# A minibinder against an actinomycete flavoprotein domain

The target is a flavoprotein domain-containing protein from Actinomycetes, and the sequence used here may represent only one of its domains. The site consists of two helical stretches and a short adjoining loop. The binder is a helical miniprotein of 75 residues.

Target sequence: MGRSGGEAAGPVLGLVASAGGGVERWLRPGLALPLARAGWRLAITLTPTAARWLEPEAAALAALTDLPVRSTSRLPGEPKPHPVPDAFVFAPATLNSIAKLALGIGDNQALTVLAEALGRRAPMVVLAQVGPEQSRHPAYRGHLSVLREAGVRVVGGGPEEVLRELAEVAPFVAFDNGA

Starting binder sequence: SEALRRKGQALYDQAKQFLDERAKLLTKADYRLAFRIIKNDKRLIAEGNPAYSGLTVDQSVDKLKLLIQEIIDEN

In silico complex, binder last:
Amino acid sequence: MGRSGGEAAGPVLGLVASAGGGVERWLRPGLALPLARAGWRLAITLTPTAARWLEPEAAALAALTDLPVRSTSRLPGEPKPHPVPDAFVFAPATLNSIAKLALGIGDNQALTVLAEALGRRAPMVVLAQVGPEQSRHPAYRGHLSVLREAGVRVVGGGPEEVLRELAEVAPFVAFDNGA
Amino acid sequence: SEALRRKGQALYDQAKQFLDERAKLLTKADYRLAFRIIKNDKRLIAEGNPAYSGLTVDQSVDKLKLLIQEIIDEN
């Protein structure tokens, strides 16, 4: 059966990125493209620093989705730019971002979006980009515990591990089966 | 504007030809993905999207061809 209204039927993924871990090299080919291929409509939110790093990729990222790529908070009176996502990926997440998310600090649009998602207990995968010394910071384990108690899957490998974990927590239903 | 609409159409025509010349290298699903990307690019340019600010038609087409080739290479 063809989809009435067509172009807005697929599931929405909130793809949130901070400036870390080679994101300028792998965000598009390692995450955004495979997710678009799987049928996700990408609601992309970048931290301000990530947006600067990804400037050469801006057109290619925007082309993967029918939804706007965001890095700033909307102005008063503006409509919400993204539908409510069905699931979230936060990749990469630095020690700083993990701490802020666990504490409910939403001092940029990316963290605000994620904090709301935690409140709703939306399926979420976080790719932690935390070095060995940083992982030994006394608060880190507690922050991870907060996120995990909220249902978040935190992984440390790379984009491929994110894709595998996402498939488990938010199994894609083929809204656009390509027939 | 009319200039942006023409820029978007020029990109669409060139990228669509590039894709169709290579269509047999793609699954049906990947062809549809690539075509959707082309349509999105045309729309984004026509709307004056800031991501395309400062790109010529040729630069935009080259970036899109590389993305399409990346999809092809994964088959």
């Amino acid at each position: 059966m063809g989809r009435s209204g067509g172009e807005a039927a697929g599931p929405v993924l909130g793809l949130v990125a901070s400036a870390g871990g080679g994101v300028e090299r792998w965000l598009r080919p390692g995450l955004a493209l495979p997710l678009a291929r799987a049928g996700w409509r990408l609601a992309i939110t970048l931290t301000p620093t990530a947006a600067r790093w990804l400037e050469p990729e801006a057109a290619a990222l925007a082309a993967l989705t029918d939804l706007p790529v965001r890095s700033t908070s909307r102005l008063p009176g503006e409509p919400k730019p993204h539908p409510v996502p069905d699931a979230f990926v936060f990749a990469p997440a630095t020690l700083n971002s993990i701490a802020k998310l666990a504490l409910g600090i939403g001092d940029n649009q990316a963290l605000t979006v994620l904090a709301e998602a935690l409140g709703r207990r939306a399926p979420m995968v976080v790719l932690a980009q935390v070095g060995p010394e940083q992982s030994r910071h006394p608060a880190y384990r507690g922050h991870l515990s907060v996120l995990r108690e909220a249902g978040v899957r935190v992984v440390g490998g790379g984009p491929e591990e994110v894709l595998r974990e996402l498939a488990e927590v938010a199994p894609f239903v083929a809204f656009d089966n390509g027939a | 504007s009319e200039a942006l609409r023409r820029k978007g159409q020029a990109l669409y025509d060139q990228a669509k030809q590039f894709l169709d010349e290579r269509a047999k290298l793609l699954t049906k699903a990947d062809y549809r993905l690539a075509f959707r990307i082309i349509k999105n690019d045309k729309r984004l340019i026509a709307e004056g999207n800031p991501a395309y600010s400062g790109l010529t038609v040729d630069q935009s087409v080259d970036k899109l061809k590389l993305l399409i080739q990346e999809i092809i290479d994964e088959n």

On the target, one stretch presents R28, P29, L33, A36 and R37. The other presents A58, A59, A60, A62, A63 and L64, and leads into the loop at T65 and D66.

None of these binders has been made or assayed; their structures and binding effects are all predictions. Each candidate carries a mutation of the baseline, the best design so far, and is compared with it. The starting binder is the first baseline.

## Helix 2 and its surroundings

The first candidate carries R32→N in binder helix 2, where the arginine only grazes target N177. Predicted binding is essentially unchanged, and the baseline stays. The asparagine finds no lasting partner on the target, which suggests that the arginine's glancing contact is worth little.

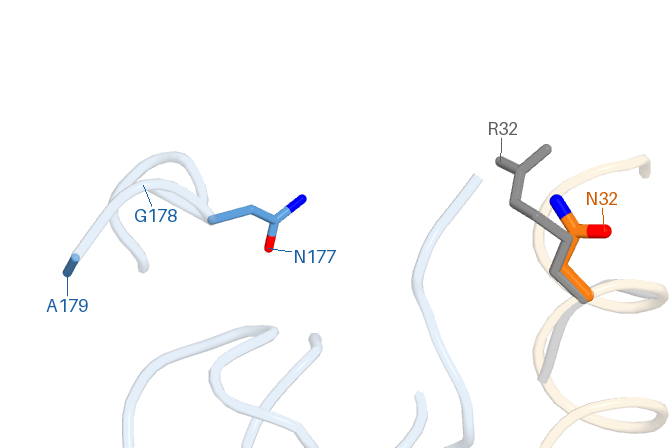
Binder R32→N, with the old side chain in gray, the new one in orange, and target N177, G178 and A179 in blue. In every panel, a dashed line is a polar contact in that particular model; the text counts only contacts that most of the models share.

One position along, L33→I alters a binder leucine that rests against target A36 and R37. The mutation reduces predicted binding and is set aside. This candidate cannot be placed reliably on the target, so its contacts are unknown. Isoleucine is as large as leucine but branches closer to the backbone, so shape or helix preference may be responsible.

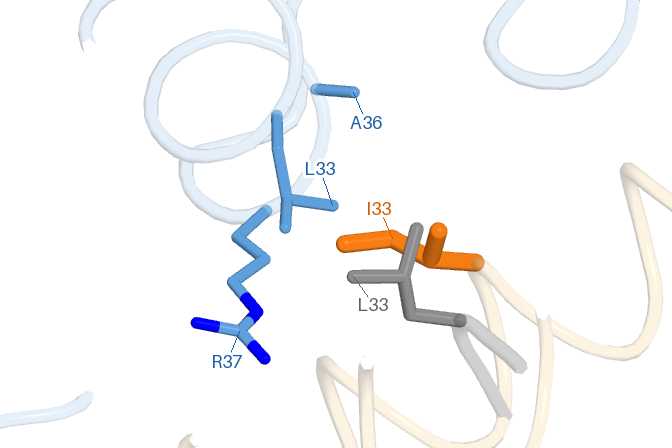
Binder L33→I beside target L33, A36 and R37.

R32→E reverses the charge of the binder residue that brushes target N177. Predicted binding is about the same, and arginine remains. The glutamate makes no persistent contact. Elsewhere, binder L67 gains packing against target L64, while binder R36 loses its hydrogen bond to the backbone of target A36. Charge at position 32 appears to matter little.

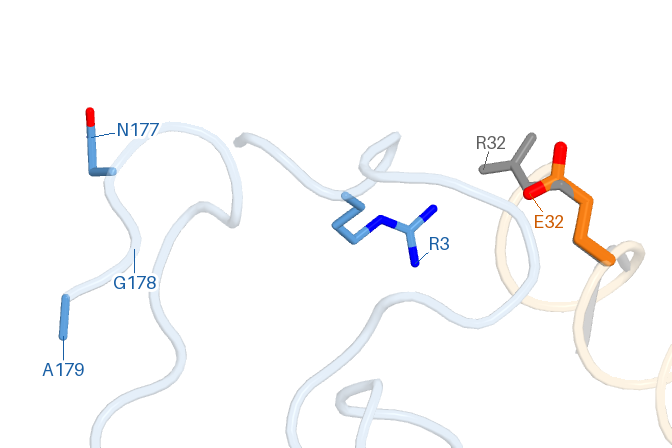
Binder R32→E with target R3, N177, G178 and A179.

In binder helix 3, I71→A shortens a side chain that lies against target L33. Predicted binding is reduced, so the baseline keeps isoleucine. No dependable bound arrangement emerges, but a methyl group probably cannot cover the target leucine as the larger hydrocarbon does.

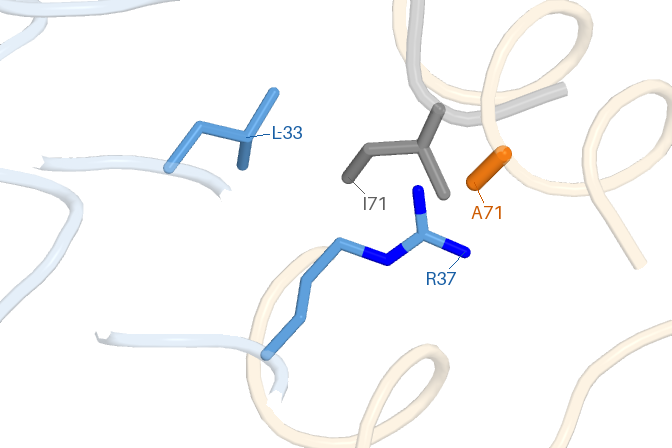
Binder I71→A near target L33 and R37.

Y52→F removes the hydroxyl from a binder loop residue that sits against target A59. This leaves predicted binding practically unchanged and is not carried forward. Phenylalanine meets the same alanine, implying that the ring supplies the useful contact in this baseline.

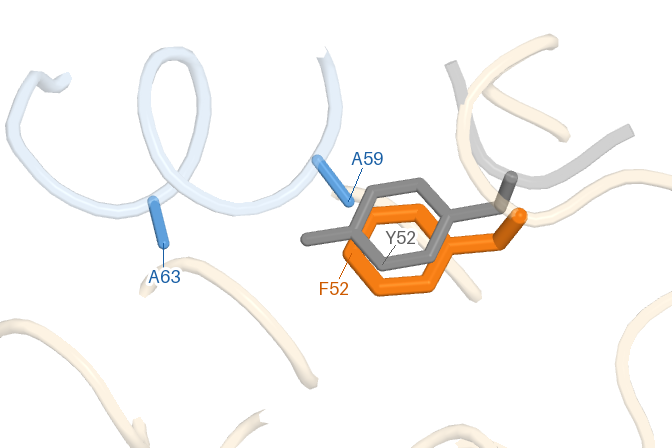
Binder Y52→F with target A59 and A63.

With R32→Y, an aromatic ring replaces the binder arginine that skims target N177. Predicted binding is reduced and the mutation is dropped. The candidate's placement is uncertain, so contacts offer no explanation. Since asparagine and glutamate are both tolerated, the bulky ring is a likelier cause than the loss of arginine.

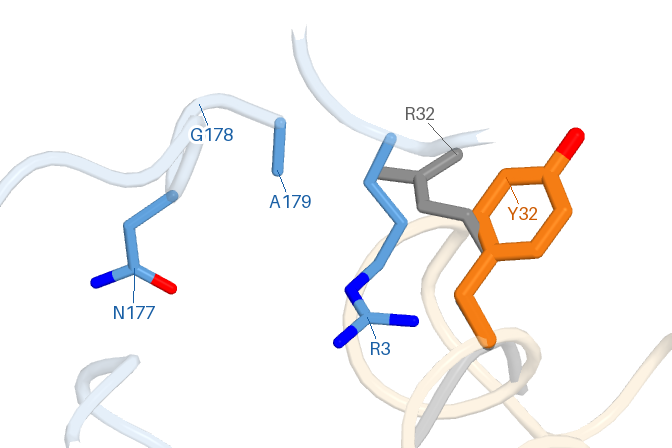
Binder R32→Y alongside target R3, N177, G178 and A179.

F18→Y adds a hydroxyl in binder helix 1, at a residue with no stable contact to the target. There is no appreciable change in predicted binding, and phenylalanine stays. Tyrosine does not engage the target either, as expected of a position outside the interface.

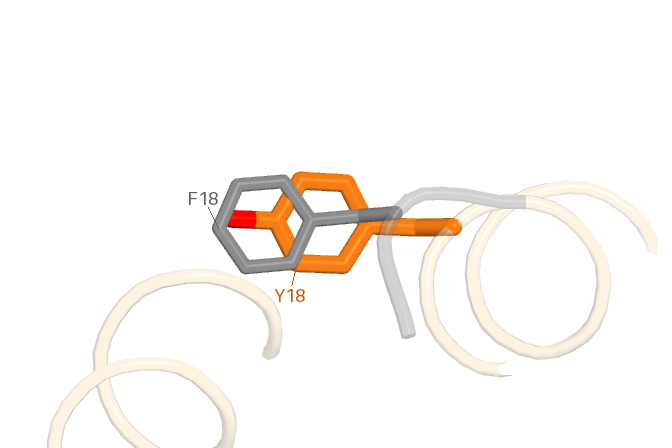
Binder F18→Y, with no target residue near enough to be drawn.

## Helix 3 and the loop, opposite the alanine-rich stretch

In binder helix 3, K63→V replaces a lysine that donates a hydrogen bond to the backbone of target P56. Predicted binding is improved, and this candidate becomes the baseline. The valine nestles against target A59 and A60. Binder D41 now touches target A63, binder L67 reaches target A60, and binder Y52 forms a hydrogen bond to the backbone of target A59. Binder R36 gives up its bond to target A36.

A surface of alanine methyl groups plausibly suits a compact nonpolar residue better than a long charged one, which is costly to immobilize and to strip of water.

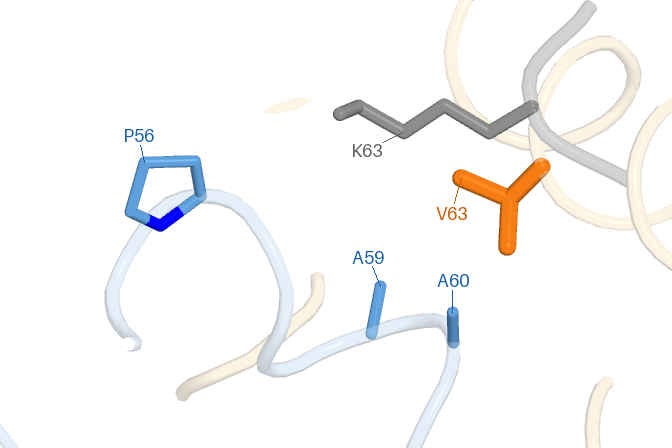
Binder K63→V facing target P56, A59 and A60.

A51→L enlarges a binder loop residue that lies against target A58 and A59. Predicted binding is sharply reduced, and alanine is retained. The complex has no well-defined arrangement. The alanine may occupy a close fit that cannot accommodate the forked end of leucine.

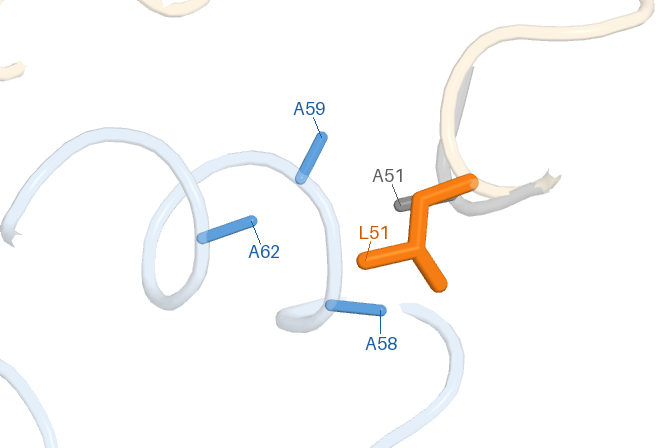
Binder A51→L next to target A58, A59 and A62.

Back in helix 3, L67→M changes a binder leucine in contact with target R28, A60 and L64. The result is reduced predicted binding, so leucine stays. Methionine reaches the same residues, but binder I37 loses contact with target A63, and binder V63 with target A59. The longer, unbranched chain may disturb the packing of its neighbours even while keeping its own.

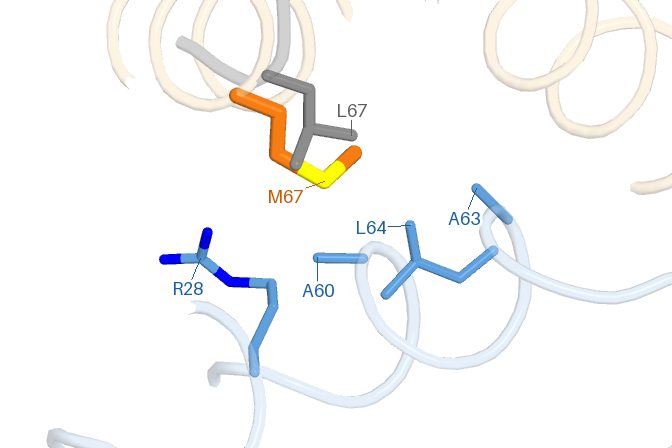
Binder L67→M among target R28, A60, A63 and L64.

A51→W puts the largest side chain in place of the binder alanine beside target A58 and A59. Predicted binding is reduced, and the baseline stands. Tryptophan lies against target A58, A62 and V69 and forms a hydrogen bond to the V69 backbone. Binder N40 gains contact with target D66, while binder R36 and R43 bond to the backbones of target A36 and D66, respectively.

These additions may partly offset the cost of bulk, which would explain why tryptophan fares less badly than leucine. Extra contacts do not by themselves make a better design.

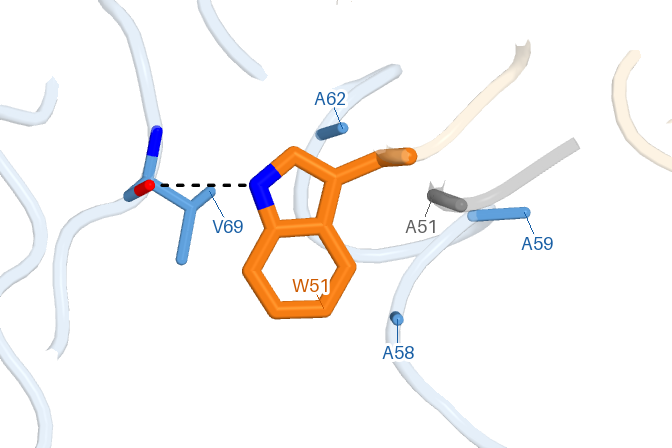
Binder A51→W with target A58, A59, A62 and V69.

V63→I adds one carbon to the binder valine that covers target A59 and A60. Predicted binding is effectively unchanged, and valine is kept. Isoleucine covers the same alanines, so either branched hydrocarbon seems to suit this patch.

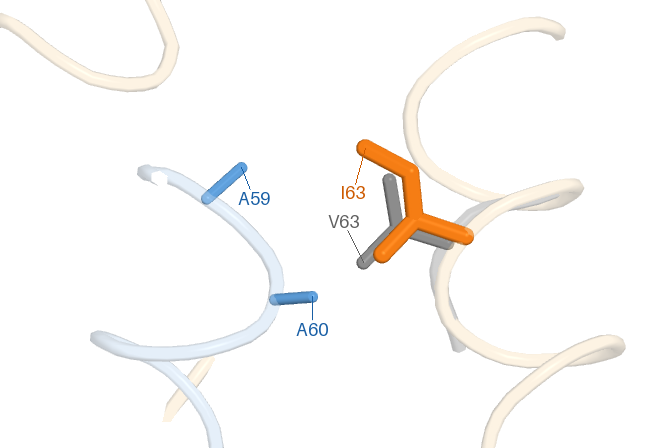
Binder V63→I opposite target A59 and A60.

## The polar flanks of helices 2 and 3

In helix 2, R36→Y replaces a binder arginine that has no sustained target contact in the current baseline. Predicted binding is greatly reduced, and arginine stays. The candidate has no trustworthy placement, and the contacts do not explain so large a loss. A rigid ring may fit poorly where a flexible, charged chain can turn toward water.

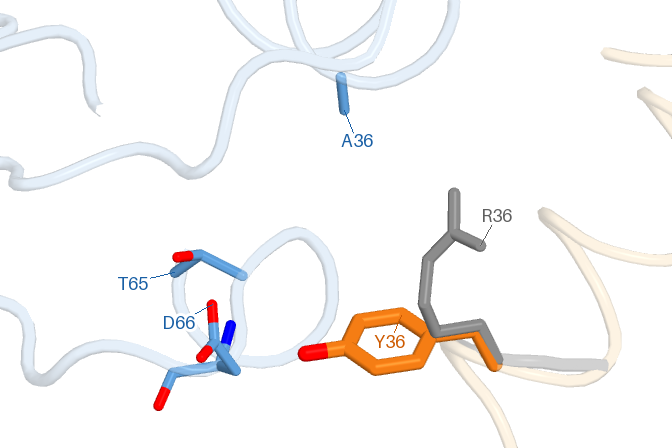
Binder R36→Y, laid onto the earlier design's pose, with target A36, T65 and D66.

E74→A trims a glutamate near the end of binder helix 3. It forms a salt bridge with target R37 in the starting design, but in the baseline it simply leans against that residue. Predicted binding is greatly improved, and the mutation joins K63→V in the baseline.

Alanine still touches target R37, and binder D41 loses its contact with target A63, so the contacts alone do not account for the gain. Possibly alanine preserves the packing without the cost of partly burying a carboxylate. It also favors helix formation.

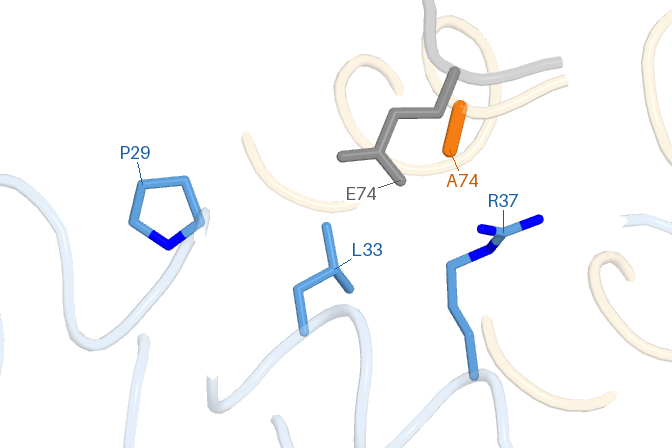
Binder E74→A near target P29, L33 and R37.

In binder helix 2, D41→A replaces an aspartate that now has no regular partner on the target. The mutation improves predicted binding and is carried forward. Alanine makes only faint contact with target A63, so new packing is unlikely to be the main reason. Removing a charge beside a nonpolar surface may help, as may replacing a poor helix former with a good one.

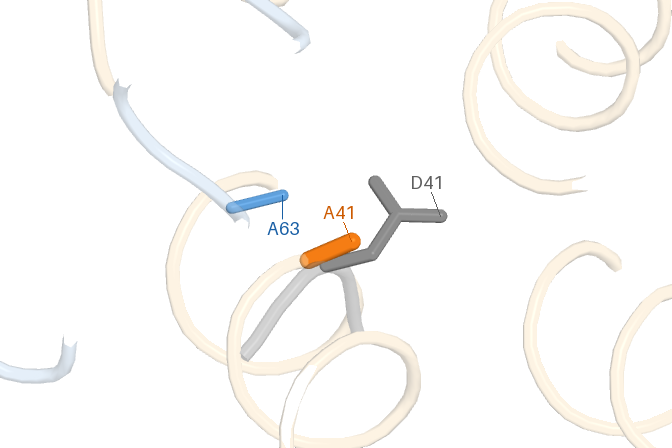
Binder D41→A beside target A63.

## The interface as a whole

The best design is K63→V + E74→A + D41→A. Its predicted binding is greatly improved over the start, and its interface is modelled with confidence.

Final binder sequence: SEALRRKGQALYDQAKQFLDERAKLLTKADYRLAFRIIKNAKRLIAEGNPAYSGLTVDQSVDVLKLLIQEIIDAN

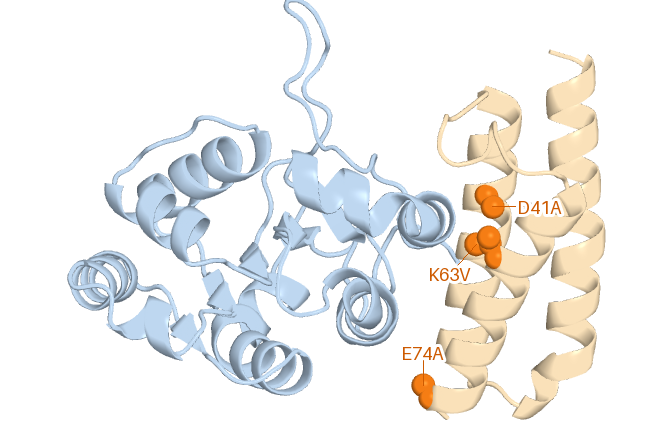
The final complex, with the target in pale blue, the binder in pale orange, and the side chains from K63→V + E74→A + D41→A as orange spheres.

The predictions favor closely fitted nonpolar side chains over the target's alanine-rich stretch. Binder I37 covers target A63 and L64, binder L44 meets target A62, and binder L67 spans target R28, A60 and L64. Binder position 63 suits valine or isoleucine against target A59 and A60. The binder loop does best with alanine at 51, and has an aromatic ring at 52. On the other stretch, the predictions prefer binder L33 against target A36 and R37, and binder I71 against target L33.

The polar contacts have definite partners. Binder D30 and E70 form salt bridges with target R37 and R28, respectively, and binder N40 bonds to the backbone of target A63 and T65, although no candidate probes these binder positions. Binder Y52 also bonds to the backbone of target A59, a contact absent from the baseline in which phenylalanine is tolerated.

At binder positions 41 and 74, the predictions favor alanine over an acidic residue. They argue against tyrosine at 32 or 36, bulk at 51, lysine at 63 and truncation at 71, and against even the conservative exchange of leucine for isoleucine at 33 or for methionine at 67.